Mutations in a minibinder directed against peptidase inhibitor 16

The target was peptidase inhibitor 16 from Trichonephila inaurata madagascariensis, possibly a single domain of the protein, and the binder was a largely helical chain of 82 residues.

Target sequence: MESDYLIEKISKDEALHSKSDKRHINDYGFSEEYKKQMLDVHNLYRGNVTPPAANMAFVEWDDYLAYLAQLWADRCVMAHGTPPGTEYPGGYYGQNLYLGAEPTGFEAAYMWYEEFQHYNMKTFYCKPFEKCGHYVQLAWFSSNKLGCGIRKCDDVYLIVCHYFTG

Starting binder sequence: MYLSSKFTAKQLSTIREQAAESFDKLPEYADKKEEAKEIVDKLKKIEEEQKPEREKNPKLSEYSESNKEYVKLLRKLLNLLI

Computed backbone of the complex, before any changes:
Amino acid sequence: MESDYLIEKISKDEALHSKSDKRHINDYGFSEEYKKQMLDVHNLYRGNVTPPAANMAFVEWDDYLAYLAQLWADRCVMAHGTPPGTEYPGGYYGQNLYLGAEPTGFEAAYMWYEEFQHYNMKTFYCKPFEKCGHYVQLAWFSSNKLGCGIRKCDDVYLIVCHYFTG
Amino acid sequence: MYLSSKFTAKQLSTIREQAAESFDKLPEYADKKEEAKEIVDKLKKIEEEQKPEREKNPKLSEYSESNKEYVKLLRKLLNLLI
Repeated sequence: MESDYLIEKISKDEALHSKSDKRHINDYGFSEEYKKQMLDVHNLYRGNVTPPAANMAFVEWDDYLAYLAQLWADRCVMAHGTPPGTEYPGGYYGQNLYLGAEPTGFEAAYMWYEEFQHYNMKTFYCKPFEKCGHYVQLAWFSSNKLGCGIRKCDDVYLIVCHYFTG
Repeated sequence: MYLSSKFTAKQLSTIREQAAESFDKLPEYADKKEEAKEIVDKLKKIEEEQKPEREKNPKLSEYSESNKEYVKLLRKLLNLLI
């Protein structure tokens, strides 16, 4: 239902911009190839957590989470947040952010995953003065939906990924 | 927020500007604006001190001790937005 509304809205937006906005291909989100790469790398890393998890859900792409991620990325705000006046029909979703020099989605996932080195999943302990929240979100066992967006903010790239459940 | 390790000096300045602007865009961080301003001023001072070297070597971001201090302060600024 919300997915049908989103698909219709996206189609209208694309029609409104298609004639004059060639630059929007790079500004408006991942290509289909980048979507596949981001999805595949998440599932690869989720299959390689420490300790191994028999109950790790496989993530599939969710267009509405991606739409929300793109809306947040488009604000070029260097903080966590949700697009004003929006909601995800499933409820709360998690968010990972990455600020990059190049528009490469797999590097974002790699850097989020590498936090496993500072985190103990059995005790939920994160080493002092380290960050583990990106890995905790990436490896959250019940997350089965992923959607990401990317925005060129002047000469840097903001990547936003949303996770449900989050 | 994770930062790539491969930013140019110009890109680091862009991050400073946009992080500072994010405090203006997000009312929930208004109580952090004075602390953020202090960090931004330190970052701008380093940028001015490095201006001759940055003009000579645009990829300076990867190899000076003052650049390490710049990146440390920039991470501190971004951490106020968490």

The site on the target comprised a strand (Leu97 to Gly100), neighbouring helices bearing Glu107, Met111 and His134, and loops around Met78 and Asp155. The binder's N-terminal segment paired with the strand, while its first and fourth helices met the loops. However reasonable they may seem, all structures and effects on binding described here were computed, not measured.

(1) The first mutant had tyrosine in place of the binder's Phe7, an N-terminal loop residue that rested against target Leu99, Gly100, Ala101 and Val156. The mutation was expected to reduce affinity, and Phe7 was retained. The added hydroxyl allowed a hydrogen bond to the Leu99 backbone, but both this residue and binder Thr14 lost contact with Val156. The polar gain apparently did not repay the lost packing.

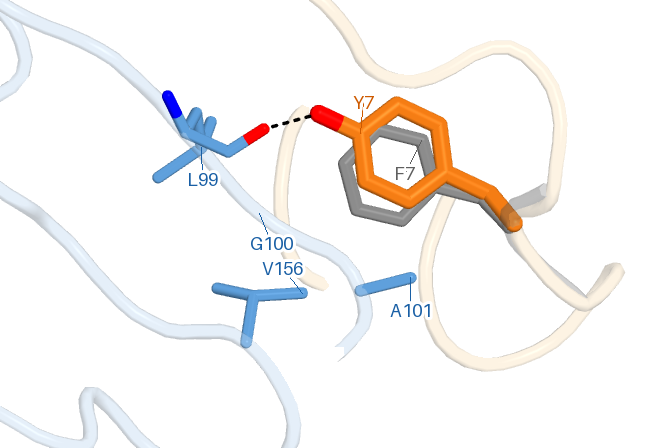
Tyrosine in place of Phe7 beside target Leu99, Ala101 and Val156, with the old side chain gray, the new one orange and target residues blue. Each close-up shows one of several predicted models, with close polar atoms joined by dashes; a bond that most other predictions lack is treated as absent in the text.

(2) Asparagine was put in place of the binder's C-terminal Ile82, which only grazed target Lys131. Enhanced affinity was expected, and this became the best design so far. Asn82 lay against target His80 and hydrogen-bonded to the backbone of Met78 and His80. An amide probably suited these available backbone groups better than a largely unused hydrocarbon side chain.

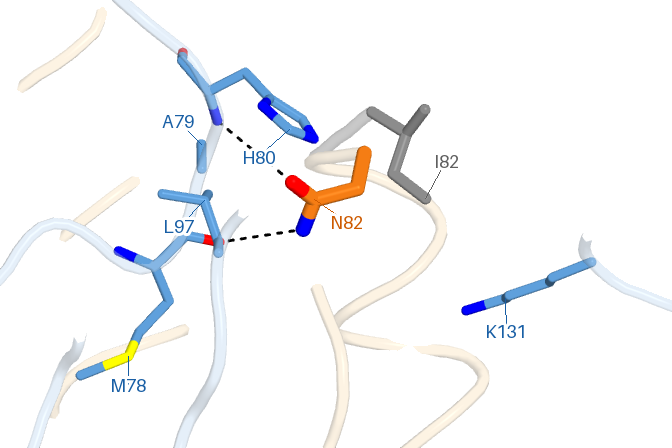
Asparagine in place of Ile82, with target Met78, His80 and Lys131.

(3) Isoleucine was tried in place of Gln11, in the binder's first helix. The glutamine hydrogen-bonded to the backbone of target Ala101 and Asp155 and packed against both, as well as Val156. This mutant was expected to reduce affinity sharply and was discarded. No reliable binding arrangement emerged, so new contacts could not be assigned, although an isoleucine side chain could not have supplied those hydrogen bonds.

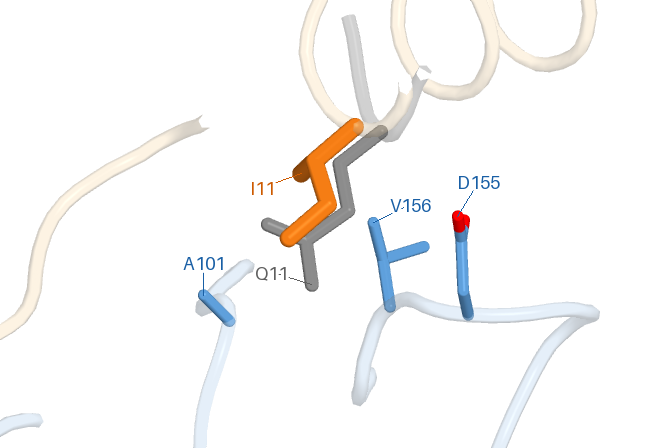
Isoleucine in place of Gln11, with target Ala101, Asp155 and Val156.

(4) The next mutant carried proline in place of Ser5, a binder loop residue without lasting target contacts. It was expected to enhance affinity and was carried forward. Pro5 packed against target Met111, binder Ser4 reached Tyr98, and binder Lys6 formed a salt bridge with Glu107, although binder Gln18 lost its hold on Cys153. Closer seating of the N-terminal segment plausibly accounted for the gain.

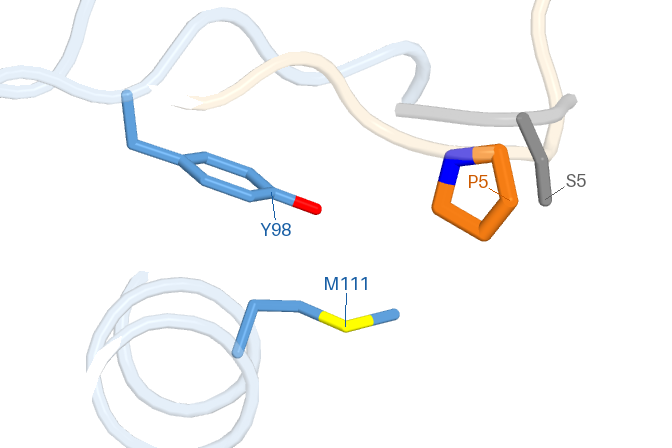
Proline in place of Ser5, with target Tyr98 and Met111.

(5) Histidine was introduced in place of the binder's Tyr2, whose backbone paired with target Leu97 and Leu99 while it packed against Tyr98, Met111, Trp112 and His134. Expected affinity hardly moved, so tyrosine stayed. His2 preserved these contacts and added hydrogen bonds to Glu115 and the Met111 backbone. Binder Met1, Ser4 and Pro5 each gave up some packing, however, which may have cancelled the benefit.

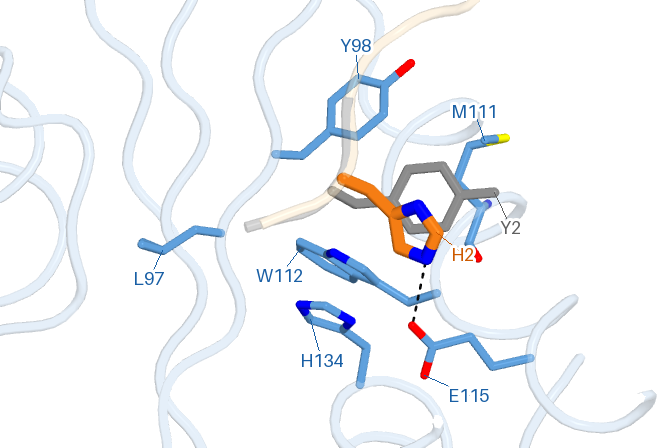
Histidine in place of Tyr2, with target Tyr98, Met111, Trp112, Glu115 and His134.

(6) Three binder mutations were combined: methionine in place of Tyr2, leucine in place of Gln18 and alanine in place of Glu21. Tyr2 sat as just described; in the first helix, Gln18 touched target Met78 and Glu21 had no persistent partner. Together they were expected to enhance affinity, and all three entered the best design so far. Met2 kept the tyrosine's contacts and reached Glu115, Leu18 packed against both Met78 and Cys153, and Ala21 stayed clear of the target. Leucine seemed well matched to these sulfur-containing neighbours, but no mutation could be credited individually.

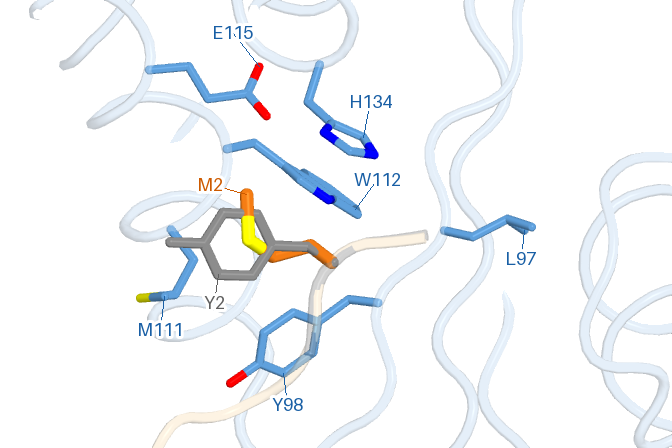
Methionine in place of Tyr2, with target Tyr98, Met111, Trp112, Glu115 and His134.

(7) Tyrosine was placed at the binder's position 11, where glutamine bonded to the backbone of target Ala101 and Asp155. A reduction in affinity was expected, and Gln11 remained. The ring still packed against Ala101, Asp155 and Val156, but the hydrogen bonds vanished, as did the salt bridge from binder Lys10 to Asp155. Filling the space was apparently insufficient, even with new contacts from binder Ser4 and Lys25 elsewhere.

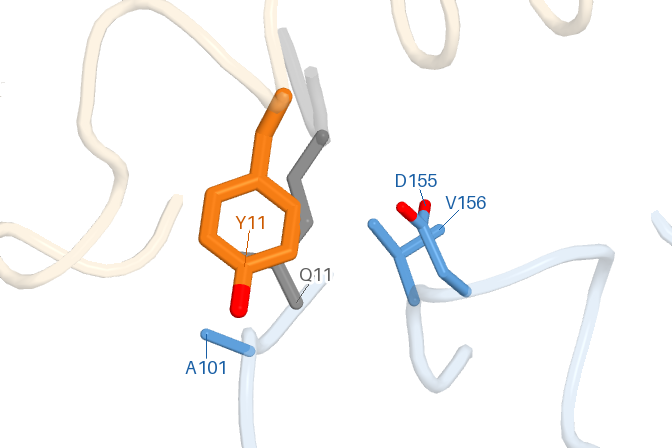
Tyrosine in place of Gln11, with target Ala101, Asp155 and Val156.

(8) This mutant had aspartate in place of Ser22, which hydrogen-bonded from the binder's first helix to the backbone of target Met78. It was set aside, with affinity expected to fall steeply. The complex could not be modelled with confidence. One possible explanation was that a larger, charged group, unable to donate a hydrogen bond, fitted poorly so near the target backbone.

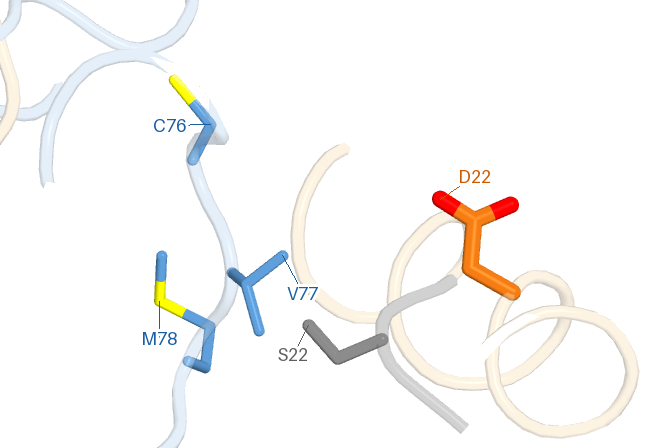
Aspartate in place of Ser22, laid onto the earlier design's pose, with target Cys76, Val77 and Met78.

(9) Isoleucine in place of the binder's Gln11 was revisited in the current design, where glutamine still bridged the backbone of target Ala101 and Asp155. Once more the mutation was expected to reduce affinity greatly, and it was dropped. This time a structure was obtained: Ile11 touched Asp155 and Val156 but made no hydrogen bonds and missed Ala101. Binder Lys6 also parted from Glu107, and Phe7 from Val156, suggesting that glutamine helped position the neighbouring segment.

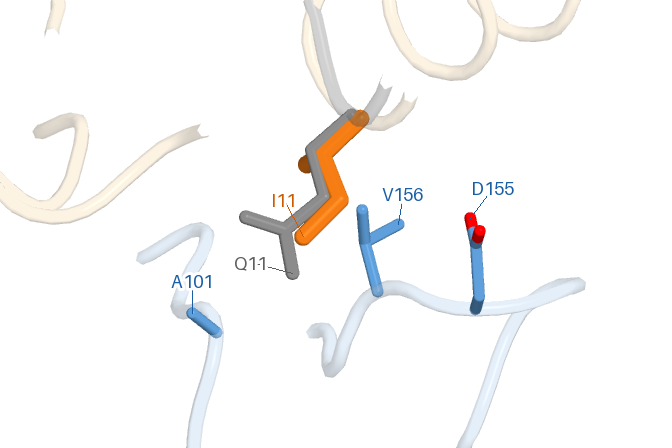
Isoleucine in place of Gln11, the old binder laid onto the new pose, with target Ala101, Asp155 and Val156.

(10) Arginine was examined in place of Lys10, a residue of the binder's first helix that formed a salt bridge with target Asp155. No appreciable change in affinity was expected, and lysine was kept. Arg10 paired with Asp154 instead, while binder Leu26 slipped off Val77. Exchanging one acidic partner for its neighbour appeared to be an even trade.

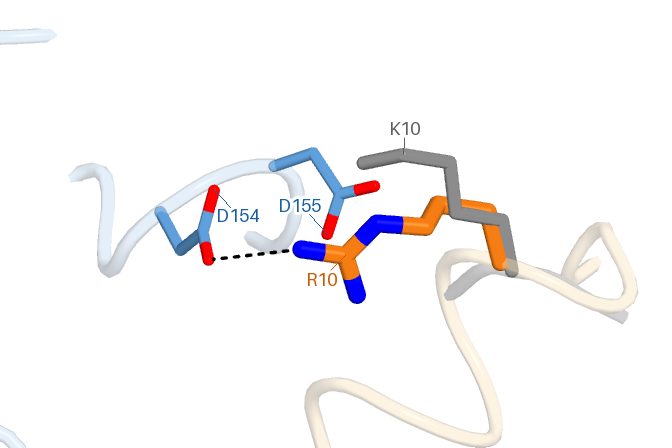
Arginine in place of Lys10, with target Asp154 and Asp155.

(11) Tyrosine went in place of the binder's Leu18, which lay against target Met78 and Cys153. The mutant was expected to leave affinity much as it was and was not adopted. Tyr18 additionally reached Cys76 and Asp154, hydrogen-bonding to the latter, but binder Thr14 lost its packing on that aspartate. There seemed to be room for a ring, though little net reward.

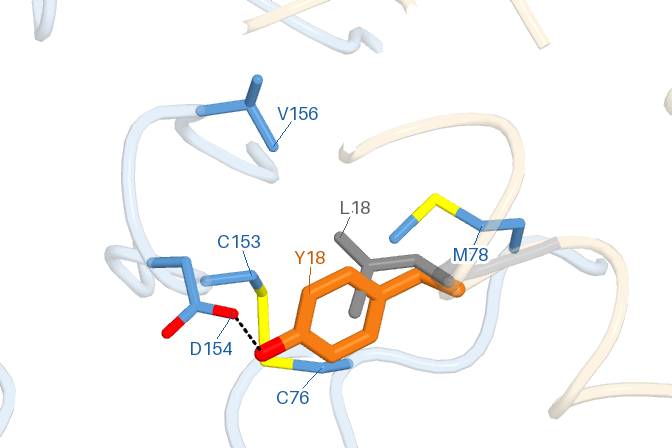
Tyrosine in place of Leu18, with target Cys76, Met78, Cys153 and Asp154.

(12) With glutamate in place of the binder's Pro5, which touched target Met111, expected affinity was essentially unaltered. Proline was retained. Glu5 also packed against Met111, presumably through its methylene groups, so the earlier gain over serine more likely reflected this contact than any rigidity peculiar to proline.

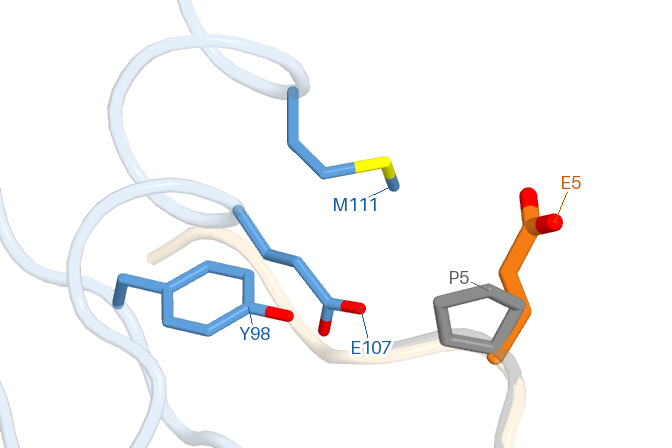
Glutamate in place of Pro5, with target Tyr98, Glu107 and Met111.

(13) Valine was tested in place of Ala19, in the binder's first helix and only just within reach of target Met78. It was expected neither to enhance nor to reduce affinity noticeably, so alanine stayed. Val19 packed against Met78, but binder Leu78 lost contact with that methionine, and binder Thr14 with Val156. The extra bulk may simply have redistributed the packing.

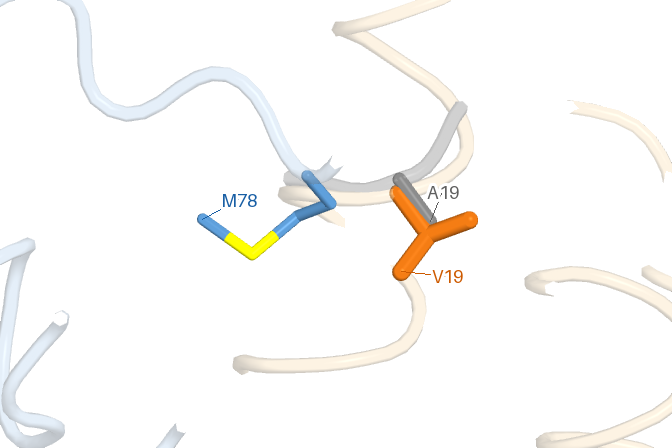
Valine in place of Ala19, with target Met78.

(14) This mutant carried asparagine in place of Gln11, isoleucine in place of Ala19 and phenylalanine in place of Leu26. These binder residues had respectively bonded to the target backbone at Ala101 and Asp155, brushed Met78, and touched Val77 from a loop. The combination was expected to reduce affinity markedly and was rejected. Ile19 packed against Met78, and Phe26 against Trp72, Val77 and Ala79. Asn11 hydrogen-bonded to Asp155 but lacked glutamine's backbone bonds, and binder Lys25 lost its bond to the Arg75 backbone. The shorter amide was a plausible cause, given the other mutants at position 11, but its effect was not isolated.

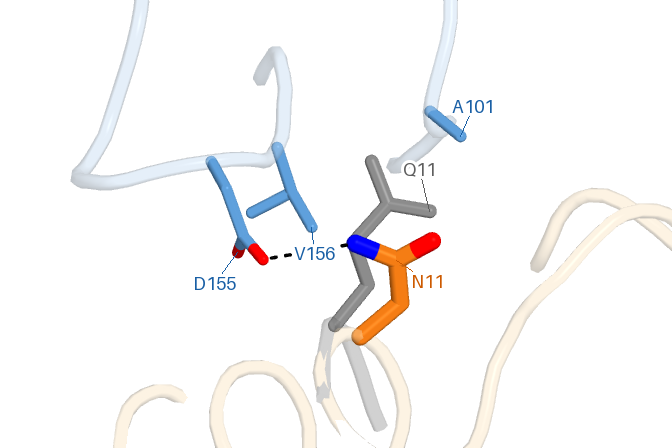
Asparagine in place of Gln11, with target Ala101, Asp155 and Val156.

(15) The binder received glycine in place of Ser4, proline in place of Lys6 and methionine in place of Leu78. Ser4 had paired with the target's Leu99 backbone and touched Gly100, Lys6 had bridged to Glu107, and Leu78, in the fourth helix, had contacted target Met78. Overall, affinity was expected to stay about level, and none was kept. Gly4 extended the backbone pairing to Ala101, Pro6 gave up the salt bridge, and the new methionine maintained the leucine's contact. Binder Tyr29 gained packing while Phe7 and Thr14 lost some, so gains and losses may have balanced.

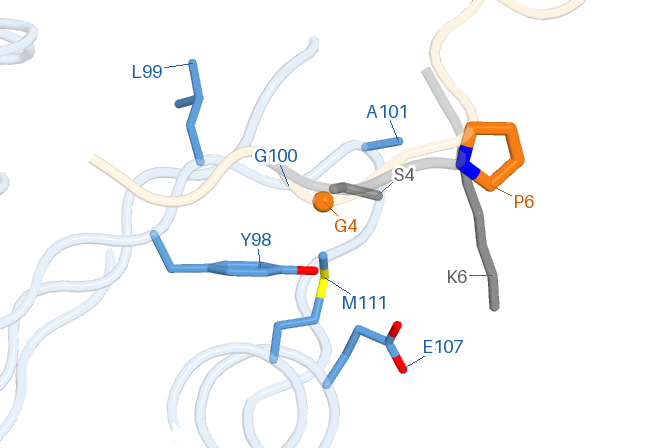
Glycine in place of Ser4 and proline in place of Lys6, with target Leu99, Gly100, Ala101 and Glu107.

The best design overall was therefore mutant 6, carrying Met2, Pro5, Leu18, Ala21 and Asn82. Its interface was modelled with confidence, and its expected affinity was far above that of the starting binder.

Final binder sequence: MMLSPKFTAKQLSTIRELAAASFDKLPEYADKKEEAKEIVDKLKKIEEEQKPEREKNPKLSEYSESNKEYVKLLRKLLNLLN

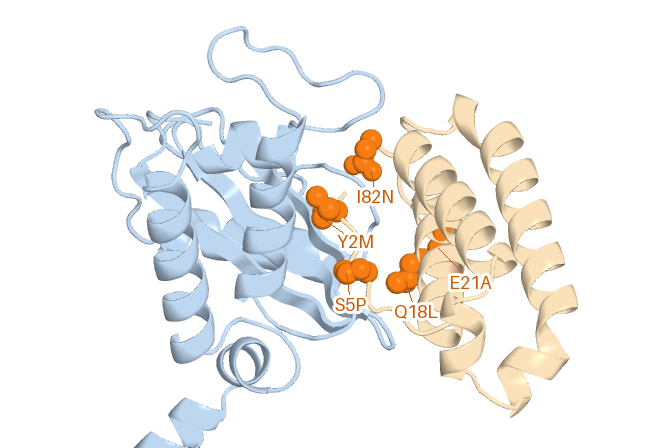
The final complex, with the target pale blue, the binder pale orange and side chains differing from the start as orange spheres.

The predictions favored a binder whose positions 2 and 4 paired through their backbone with the target strand at Leu97 and Leu99. Position 2 accepted methionine, tyrosine or histidine, position 5 benefited from a side chain reaching target Met111, and position 7 preferred phenylalanine to tyrosine. In the first helix, they favored glutamine at 11 and serine at 22, both bonding to target backbone. Lysine or arginine at 10 suited the target's Asp154 and Asp155, leucine or tyrosine at 18 covered its Met78 and Cys153, and asparagine at 82 engaged its His80 backbone. The mutations to avoid were chiefly isoleucine or tyrosine at 11 and aspartate at 22, with asparagine at 11 also suspect. Added bulk at 18 or 19 offered no clear predicted advantage.